# Fitting an antibody to the helices and loops of a UPF0235 protein

A surface that mixes small hydrophobic side chains with charged ones poses two chemical problems at once: a partner must shield the nonpolar patches from water while leaving the polar groups solvated or paired. An antibody Fv met such a surface, made of helices and flanking loops, on the UPF0235 protein CTR53_02560 from Ferrovibrio. The structures and binding effects described here, however plausible, were computed rather than measured.

Target sequence: MTADGPLPWRAVADGLRLAVRLTPKAGRDGIEGLKPTADGGVELSVKVTAVPENGKANDALLRLLAKRLKLPVSSLQLVAGTTDRHKQILIGGDPSALETALRAAFLFSKE

Starting design: VH: QITLKESGPTLVKPTQTLTLTCTFSGFSLSEGSWLVSWIRQPPGKALEWLALIIQFDKTLNNPSLKSRLTVTKDTSKNQVVLTMTNMDPVDTATYYCARYDIMSHKEYWGQGTLVTVSS VL: DIQMTQSPSSLSTSVGDRVTITCRASQGSRKYLAWYQQKPGKAPKLLIYEASKLQSGVASRFSGSGSGTDFTFTISSLQPEDVATYFCQQIGYRDFTFGQGTKLEIK

The predicted pose of the binder on its target:
């Protein structure tokens, strides 16, 4: 595997934009890995047990990601896909530090 | 002030298992976002990355050595431990631990410990 | 798997000269490459991360460039204290391979 493969995030001026595919009402919370999209990109696949009502699944998503990345939940903002399984999340902070955190959390793999 | 200290045997016989401990001061393994790596350097030769561990116990081993390497952490002792099986004279090297702080990009190294593998 | 080819293996030049060291990865790594300085008897010191970003406290005469497979490390004006061995390291997904090193000396 190379570092040149598609990533579910991109740097922006004030942090990173992360593409997520959210599955609510799952049997467990979990980050399931990268899933390809039809346009040749990838999304991070995430499951939450929370129901998709009154923003509960969206809130559960943000808290799960914040916990996994050791970030304040207030630094994560849902910026697209409020009612769509395909989400865009803005993560505020230093783009280089955030990218290293995401790579460590989701890309570094055991062989 | 963050410091790292490698400790363990300095002489090991062929086929024995090496256990090295990296002890951290000025930093808690239970806090922050970090990577800890083990690196070795045979005398007069290049650096060789061995393995790493991140805060959530995810580990990654050098593919050429992965069956010989195990990295664990002991948060209560503020230590990261490398175990390397079936030592051979070619494994004679200075062994380093290093901590990379993800949020600040700062990196701290221990002084290294020379391990000689000889009968 | 991943090979990091660093050149030259050794270099002898004069104070004030521009020094250029290259590193070629057998597989692309985007910008995820680091440069280290190691003085005799000491642990390596990180100088540059993400191919071109200078670590805090590192002199501005050090710089890095490149992406993908080809990377360059430059000292704009060699100083006596820069005598050391320099290593590149790929920060990959499964491999964190170092180059063979470049020993830098002053004539």

Numbering is sequential along each chain and follows no antibody scheme. Binder residues are marked heavy or light, and all others belong to the target. Each variant was compared with the working design, the best one up to that point.

## 1. Heavy S33I

Heavy Ser33, in CDR-H1, only brushed the target's Leu69 and Lys70. The swap to isoleucine was best thought of as neutral for predicted binding, and it was not kept. The larger side chain rested against both residues, but this extra contact apparently brought little by itself.

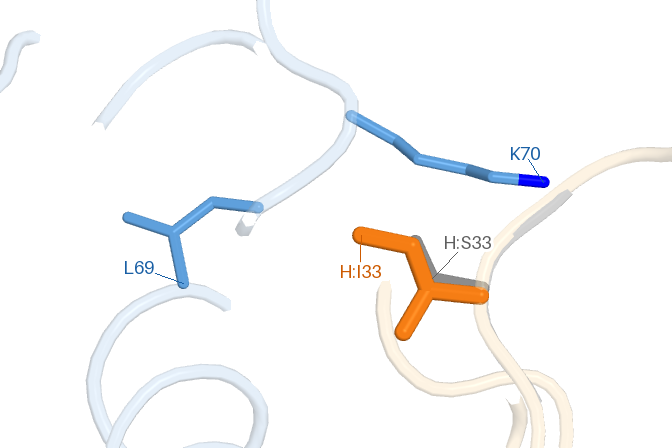
Heavy S33I beside Leu69 and Lys70, with the old side chain gray, the new one orange and the target's residues blue. Throughout, dashed lines are the polar contacts of just the one model drawn; the text follows the consensus of the predictions, so the two can differ.

## 2. Heavy F56N and light S29I

Heavy Phe56, in CDR-H2, lay against Arg68 and Lys70, while light Ser29, in CDR-L1, grazed Ala3 and Asp4. The variant was predicted to outperform the working design and replaced it.

The asparagine made no lasting contact, and the isoleucine scarcely reached Ala3. Elsewhere, heavy Leu52 and heavy Ile54 closed onto Phe108, while light Tyr93 left Met1 and Leu107. The benefit may have been indirect and could not be assigned to either swap.

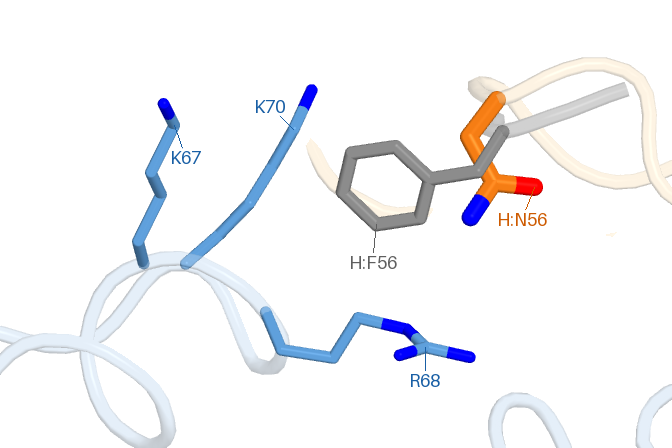
Heavy F56N with target Lys67, Arg68 and Lys70.

## 3. Light E50L and light I91L

Light Glu50, in CDR-L2, hydrogen-bonded to Ser96 but sat near the like-charged Glu99. The backbone of light Ile91, in CDR-L3, bonded to Arg103. Against this target, the pair was computed to be unfavorable and was dropped.

The binder shifted, with light Leu50 meeting Pro95 and light Leu91 finding no steady partner. Losing the hydrogen bonds probably cost more than relieving the repulsion returned.

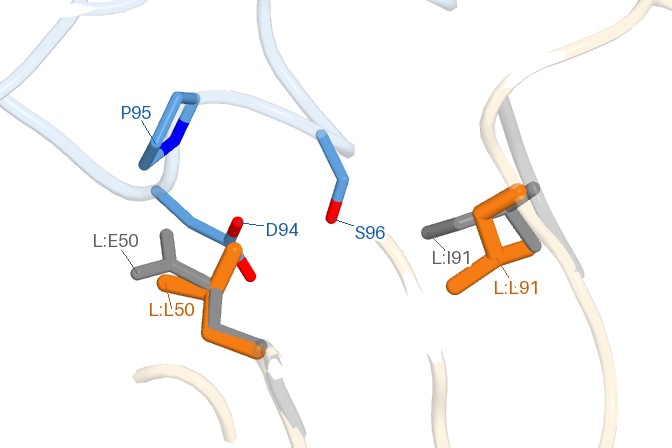
Light E50L and I91L with target Asp94, Pro95 and Ser96, the old binder overlaid on the new pose.

## 4. Heavy I54M and light G28F

Heavy Ile54, in CDR-H2, touched Ala104 and Phe108, and light Gly28, in CDR-L1, skimmed Ala3 and Asp4. The expected effect of the swaps was weaker binding, so neither was retained.

The phenylalanine lay on Asp4, and the methionine kept only Ala104. A flexible methionine may have fitted less snugly, or the aromatic ring may have been a poor neighbor for an acid.

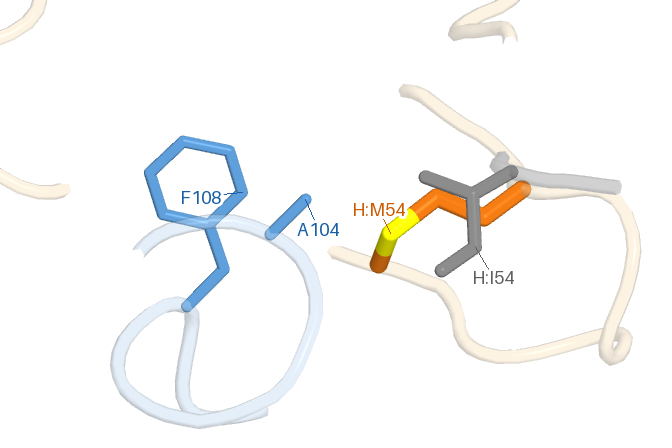
Heavy I54M with target Ala104 and Phe108.

## 5. Heavy I54Y

Here tyrosine replaced heavy Ile54, the neighbor of Ala104 and Phe108. Predicted affinity fell sharply, and the isoleucine stayed. No reliable bound arrangement emerged, so new contacts could not be read. A long ring with a polar tip was plausibly too much for this nonpolar space.

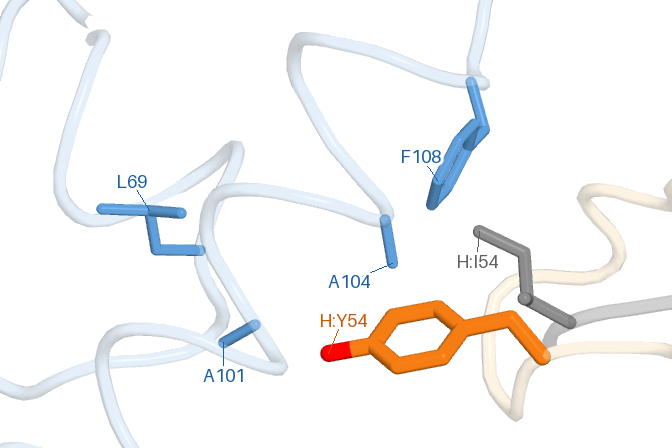
Heavy I54Y with target Leu69, Ala101, Ala104 and Phe108.

## 6. Heavy I54L and light Y32E

This variant changed heavy Ile54, beside Ala104 and Phe108, together with light Tyr32 of CDR-L1, which hydrogen-bonded to Glu99 and lay against it and Arg103. The pair amounted to a large downgrade in modelled binding and was discarded.

The binder could not be placed with confidence. Glutamate would have removed the ring and set a negative charge near Glu99, a likely penalty, although leucine's different branching could also have mattered.

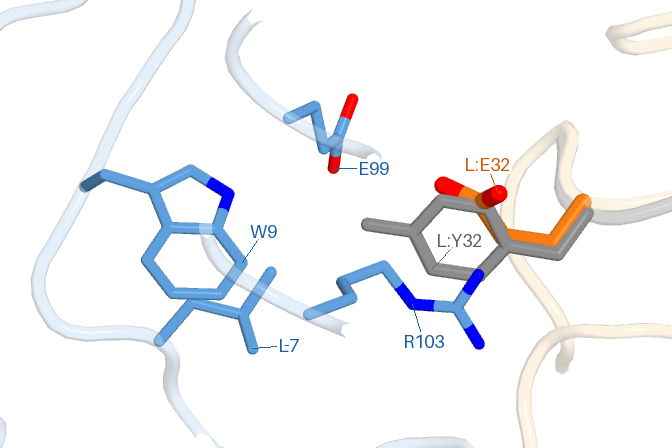
Light Y32E with target Leu7, Trp9, Glu99 and Arg103, the variant overlaid on the earlier design's pose.

## 7. Heavy T59Y and heavy I102T

Heavy Thr59, in CDR-H2, had only a glancing contact with Phe108, whereas heavy Ile102, in CDR-H3, covered the helical Thr100 and Ala101. In the predictions this variant fell far short of the working design, which stood.

The tyrosine just reached Lys110, and the new threonine held Thr100 but not Ala101. A smaller, more polar side chain probably covered the helix less well, though neither swap was tested alone.

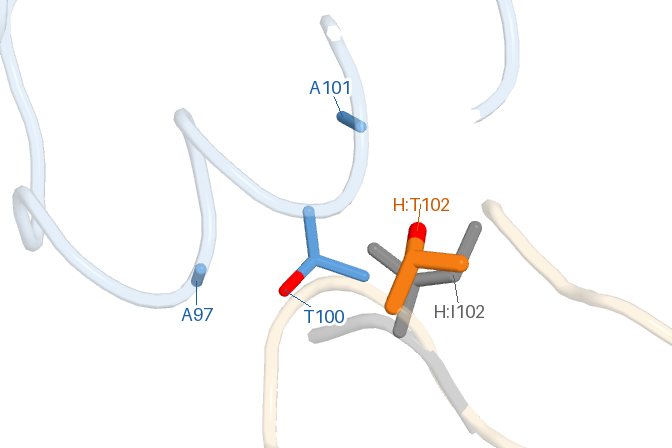
Heavy I102T with target Ala97, Thr100 and Ala101.

## 8. Heavy L52W

Heavy Leu52, in CDR-H2, leaned on Phe108. Tryptophan had no clear effect on computed binding and was not adopted. Its indole reached both Ala104 and Phe108, and heavy Lys58 bonded to the Ala105 backbone, but that lysine and heavy Ile54 withdrew from Phe108. Contacts seemed to have been traded for little net gain.

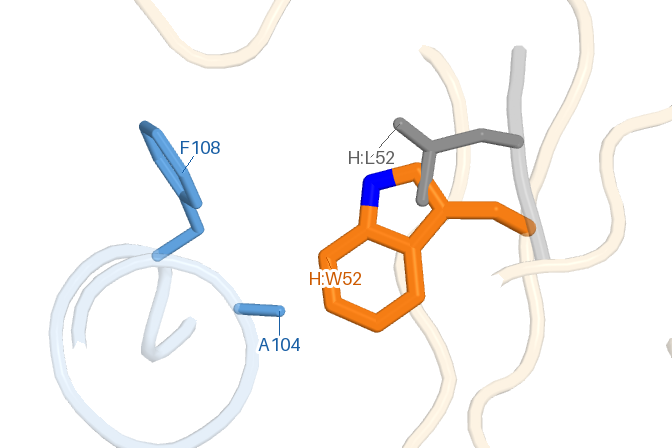
Heavy L52W with target Ala104 and Phe108.

## 9. Light K53H and light G92A

Light Lys53, in CDR-L2, hydrogen-bonded to Ser96, and light Gly92, in CDR-L3, lightly touched Ala3 and Arg103. Binding was expected to become neither stronger nor weaker, and the working design was unchanged.

The histidine lost the hydrogen bond, and the alanine remained at the fringe of the same residues. Either that bond was worth little or the swaps offset each other.

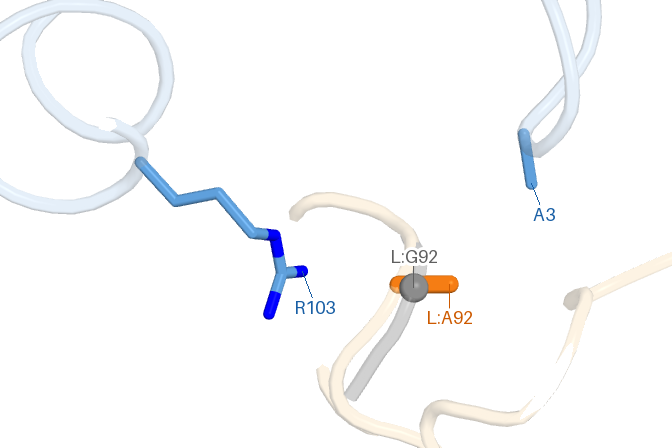
Light G92A with target Ala3 and Arg103.

## 10. Heavy L60I and light I29T

Heavy Leu60, in CDR-H2, contacted Phe108 and Glu111, while light Ile29 brushed Ala3. Predicted affinity went down, and both swaps were set aside.

Heavy Ile60 kept Phe108 but lost Glu111. The threonine grazed Ala3 and Asp4, and light Gly28 gained a backbone hydrogen bond with Asp4. These small, opposing changes did not explain the decline.

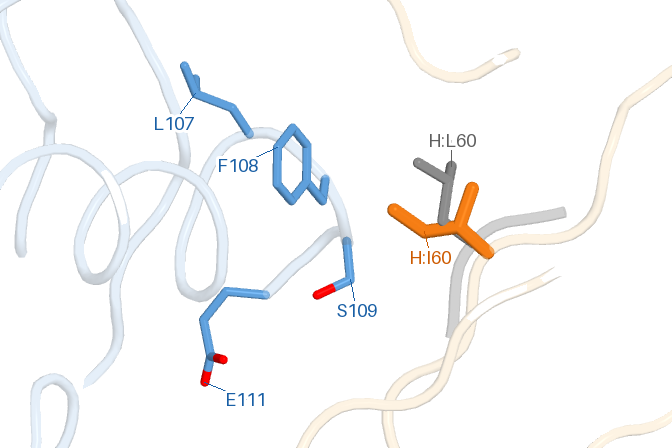
Heavy L60I with target Leu107, Phe108, Ser109 and Glu111.

## 11. Heavy L52V

This swap shortened heavy Leu52, which rested on Phe108. It counted as neutral for predicted binding, and leucine remained. Valine made no persistent contact with the target. Since both valine and tryptophan were tolerated, this position probably contributed little.

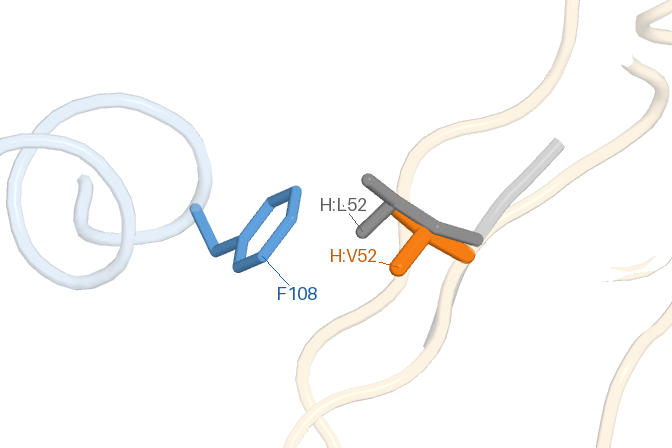
Heavy L52V with target Phe108.

## 12. Light R30L

Light Arg30, in CDR-L1, hydrogen-bonded to the backbone of Ala3 and Gly5 and lay along Asp4 and Leu7. The leucine variant was predicted to underperform the working design by a wide margin and was rejected.

Of those contacts, only Leu7 survived. Leucine could mimic arginine's hydrocarbon stem but not its hydrogen-bond donors or its positive charge beside Asp4, which likely secured the target's N-terminal loop.

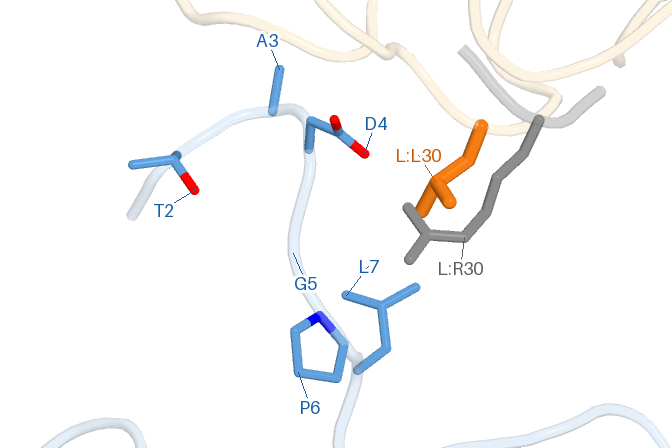
Light R30L with the target segment from Thr2 to Leu7.

## 13. Heavy S33I and light G92A

Heavy Ser33 was in faint contact with Lys70, as was light Gly92 with Ala3 and Arg103. Together the swaps were computed to be favorable, and both entered the working design.

The isoleucine settled on Lys70, and the alanine's backbone bonded to Arg103. Light Phe96 met Phe108 as heavy-chain residues Leu52, Ile54 and Lys58 left it. Each swap had appeared in a neutral variant, so small benefits may have added up or depended on the surrounding sequence.

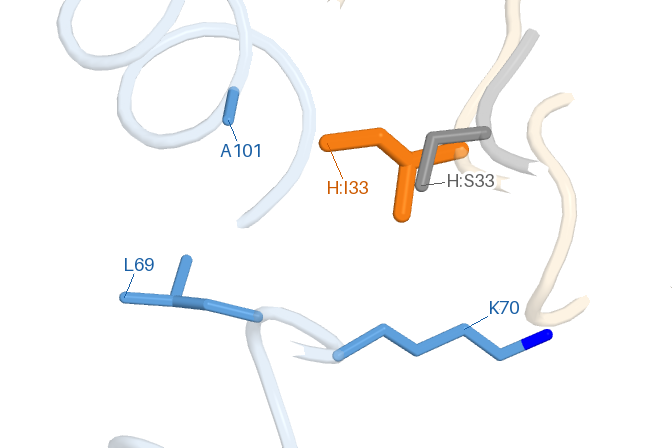
Heavy S33I with target Leu69, Lys70 and Ala101.

## 14. Heavy L35I

Heavy Leu35, in CDR-H1, abutted Phe108. The expected effect of isoleucine was stronger binding, and the swap was carried forward. The new side chain retained Phe108 and added Ala104. With size and hydrophobicity nearly constant, moving the branch point probably improved the fit against the helix.

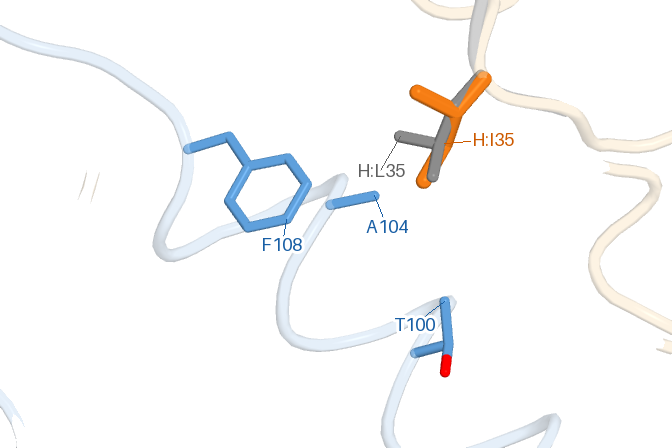
Heavy L35I with target Thr100, Ala104 and Phe108.

## 15. Heavy Q55W

Heavy Gln55, in CDR-H2, lay against Lys70. Predicted affinity for the tryptophan variant went up, and it became the working design.

The tryptophan spanned Lys70, Ala101, Ala104 and Ala105 and hydrogen-bonded to the Arg68 backbone. The backbones of heavy Ser30 and heavy Gly32 also bonded to Lys70, although heavy Met103 left Ala97. The small alanines likely offered a shallow nonpolar bed suited to a broad, flat ring.

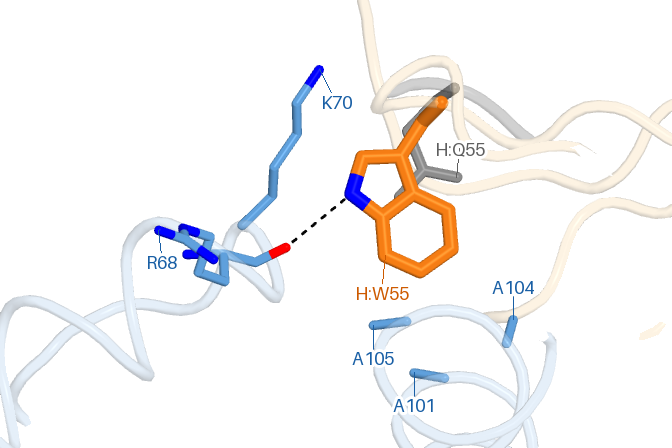
Heavy Q55W with target Arg68, Lys70, Ala101, Ala104 and Ala105.

## What the target asked of a binder

Variant 15 was the best overall, ranking far above the start with a confidently predicted interface. It carried heavy S33I, L35I, Q55W and F56N, and light S29I and G92A.

Final design: VH: QITLKESGPTLVKPTQTLTLTCTFSGFSLSEGIWIVSWIRQPPGKALEWLALIIWNDKTLNNPSLKSRLTVTKDTSKNQVVLTMTNMDPVDTATYYCARYDIMSHKEYWGQGTLVTVSS VL: DIQMTQSPSSLSTSVGDRVTITCRASQGIRKYLAWYQQKPGKAPKLLIYEASKLQSGVASRFSGSGSGTDFTFTISSLQPEDVATYFCQQIAYRDFTFGQGTKLEIK

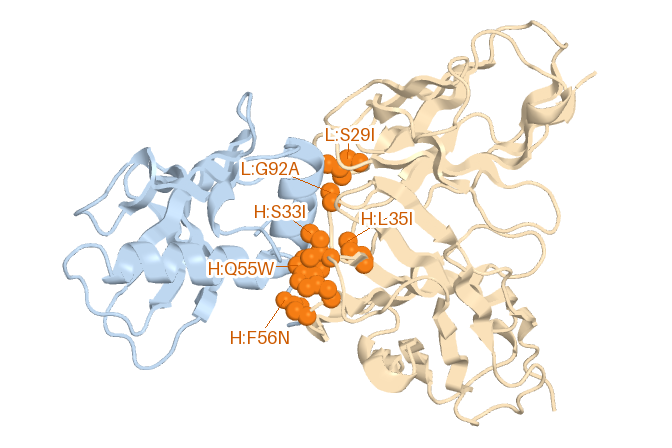
The final complex, with the target pale blue, the binder pale orange and side chains that differ from the start as orange spheres.

The predictions favored closely fitted nonpolar cover for the alanine-rich helix and nearby Phe108: isoleucine at heavy 35 and 54, and tryptophan at heavy 55. Isoleucine at heavy 33 and 102 also appeared suitable, though the support came from paired swaps. Heavy 52 tolerated a range of hydrophobic sizes.

Around this patch they favored hydrogen bonding, most clearly from light Arg30 to the N-terminal backbone. Less certainly, they favored keeping light Tyr32 on Glu99, light Glu50 on Ser96, and the CDR-L3 backbone on Arg103.

They argued against tyrosine at heavy 54 and leucine at light 30 and, more tentatively, against an acid at light 32 or a small polar residue at heavy 102.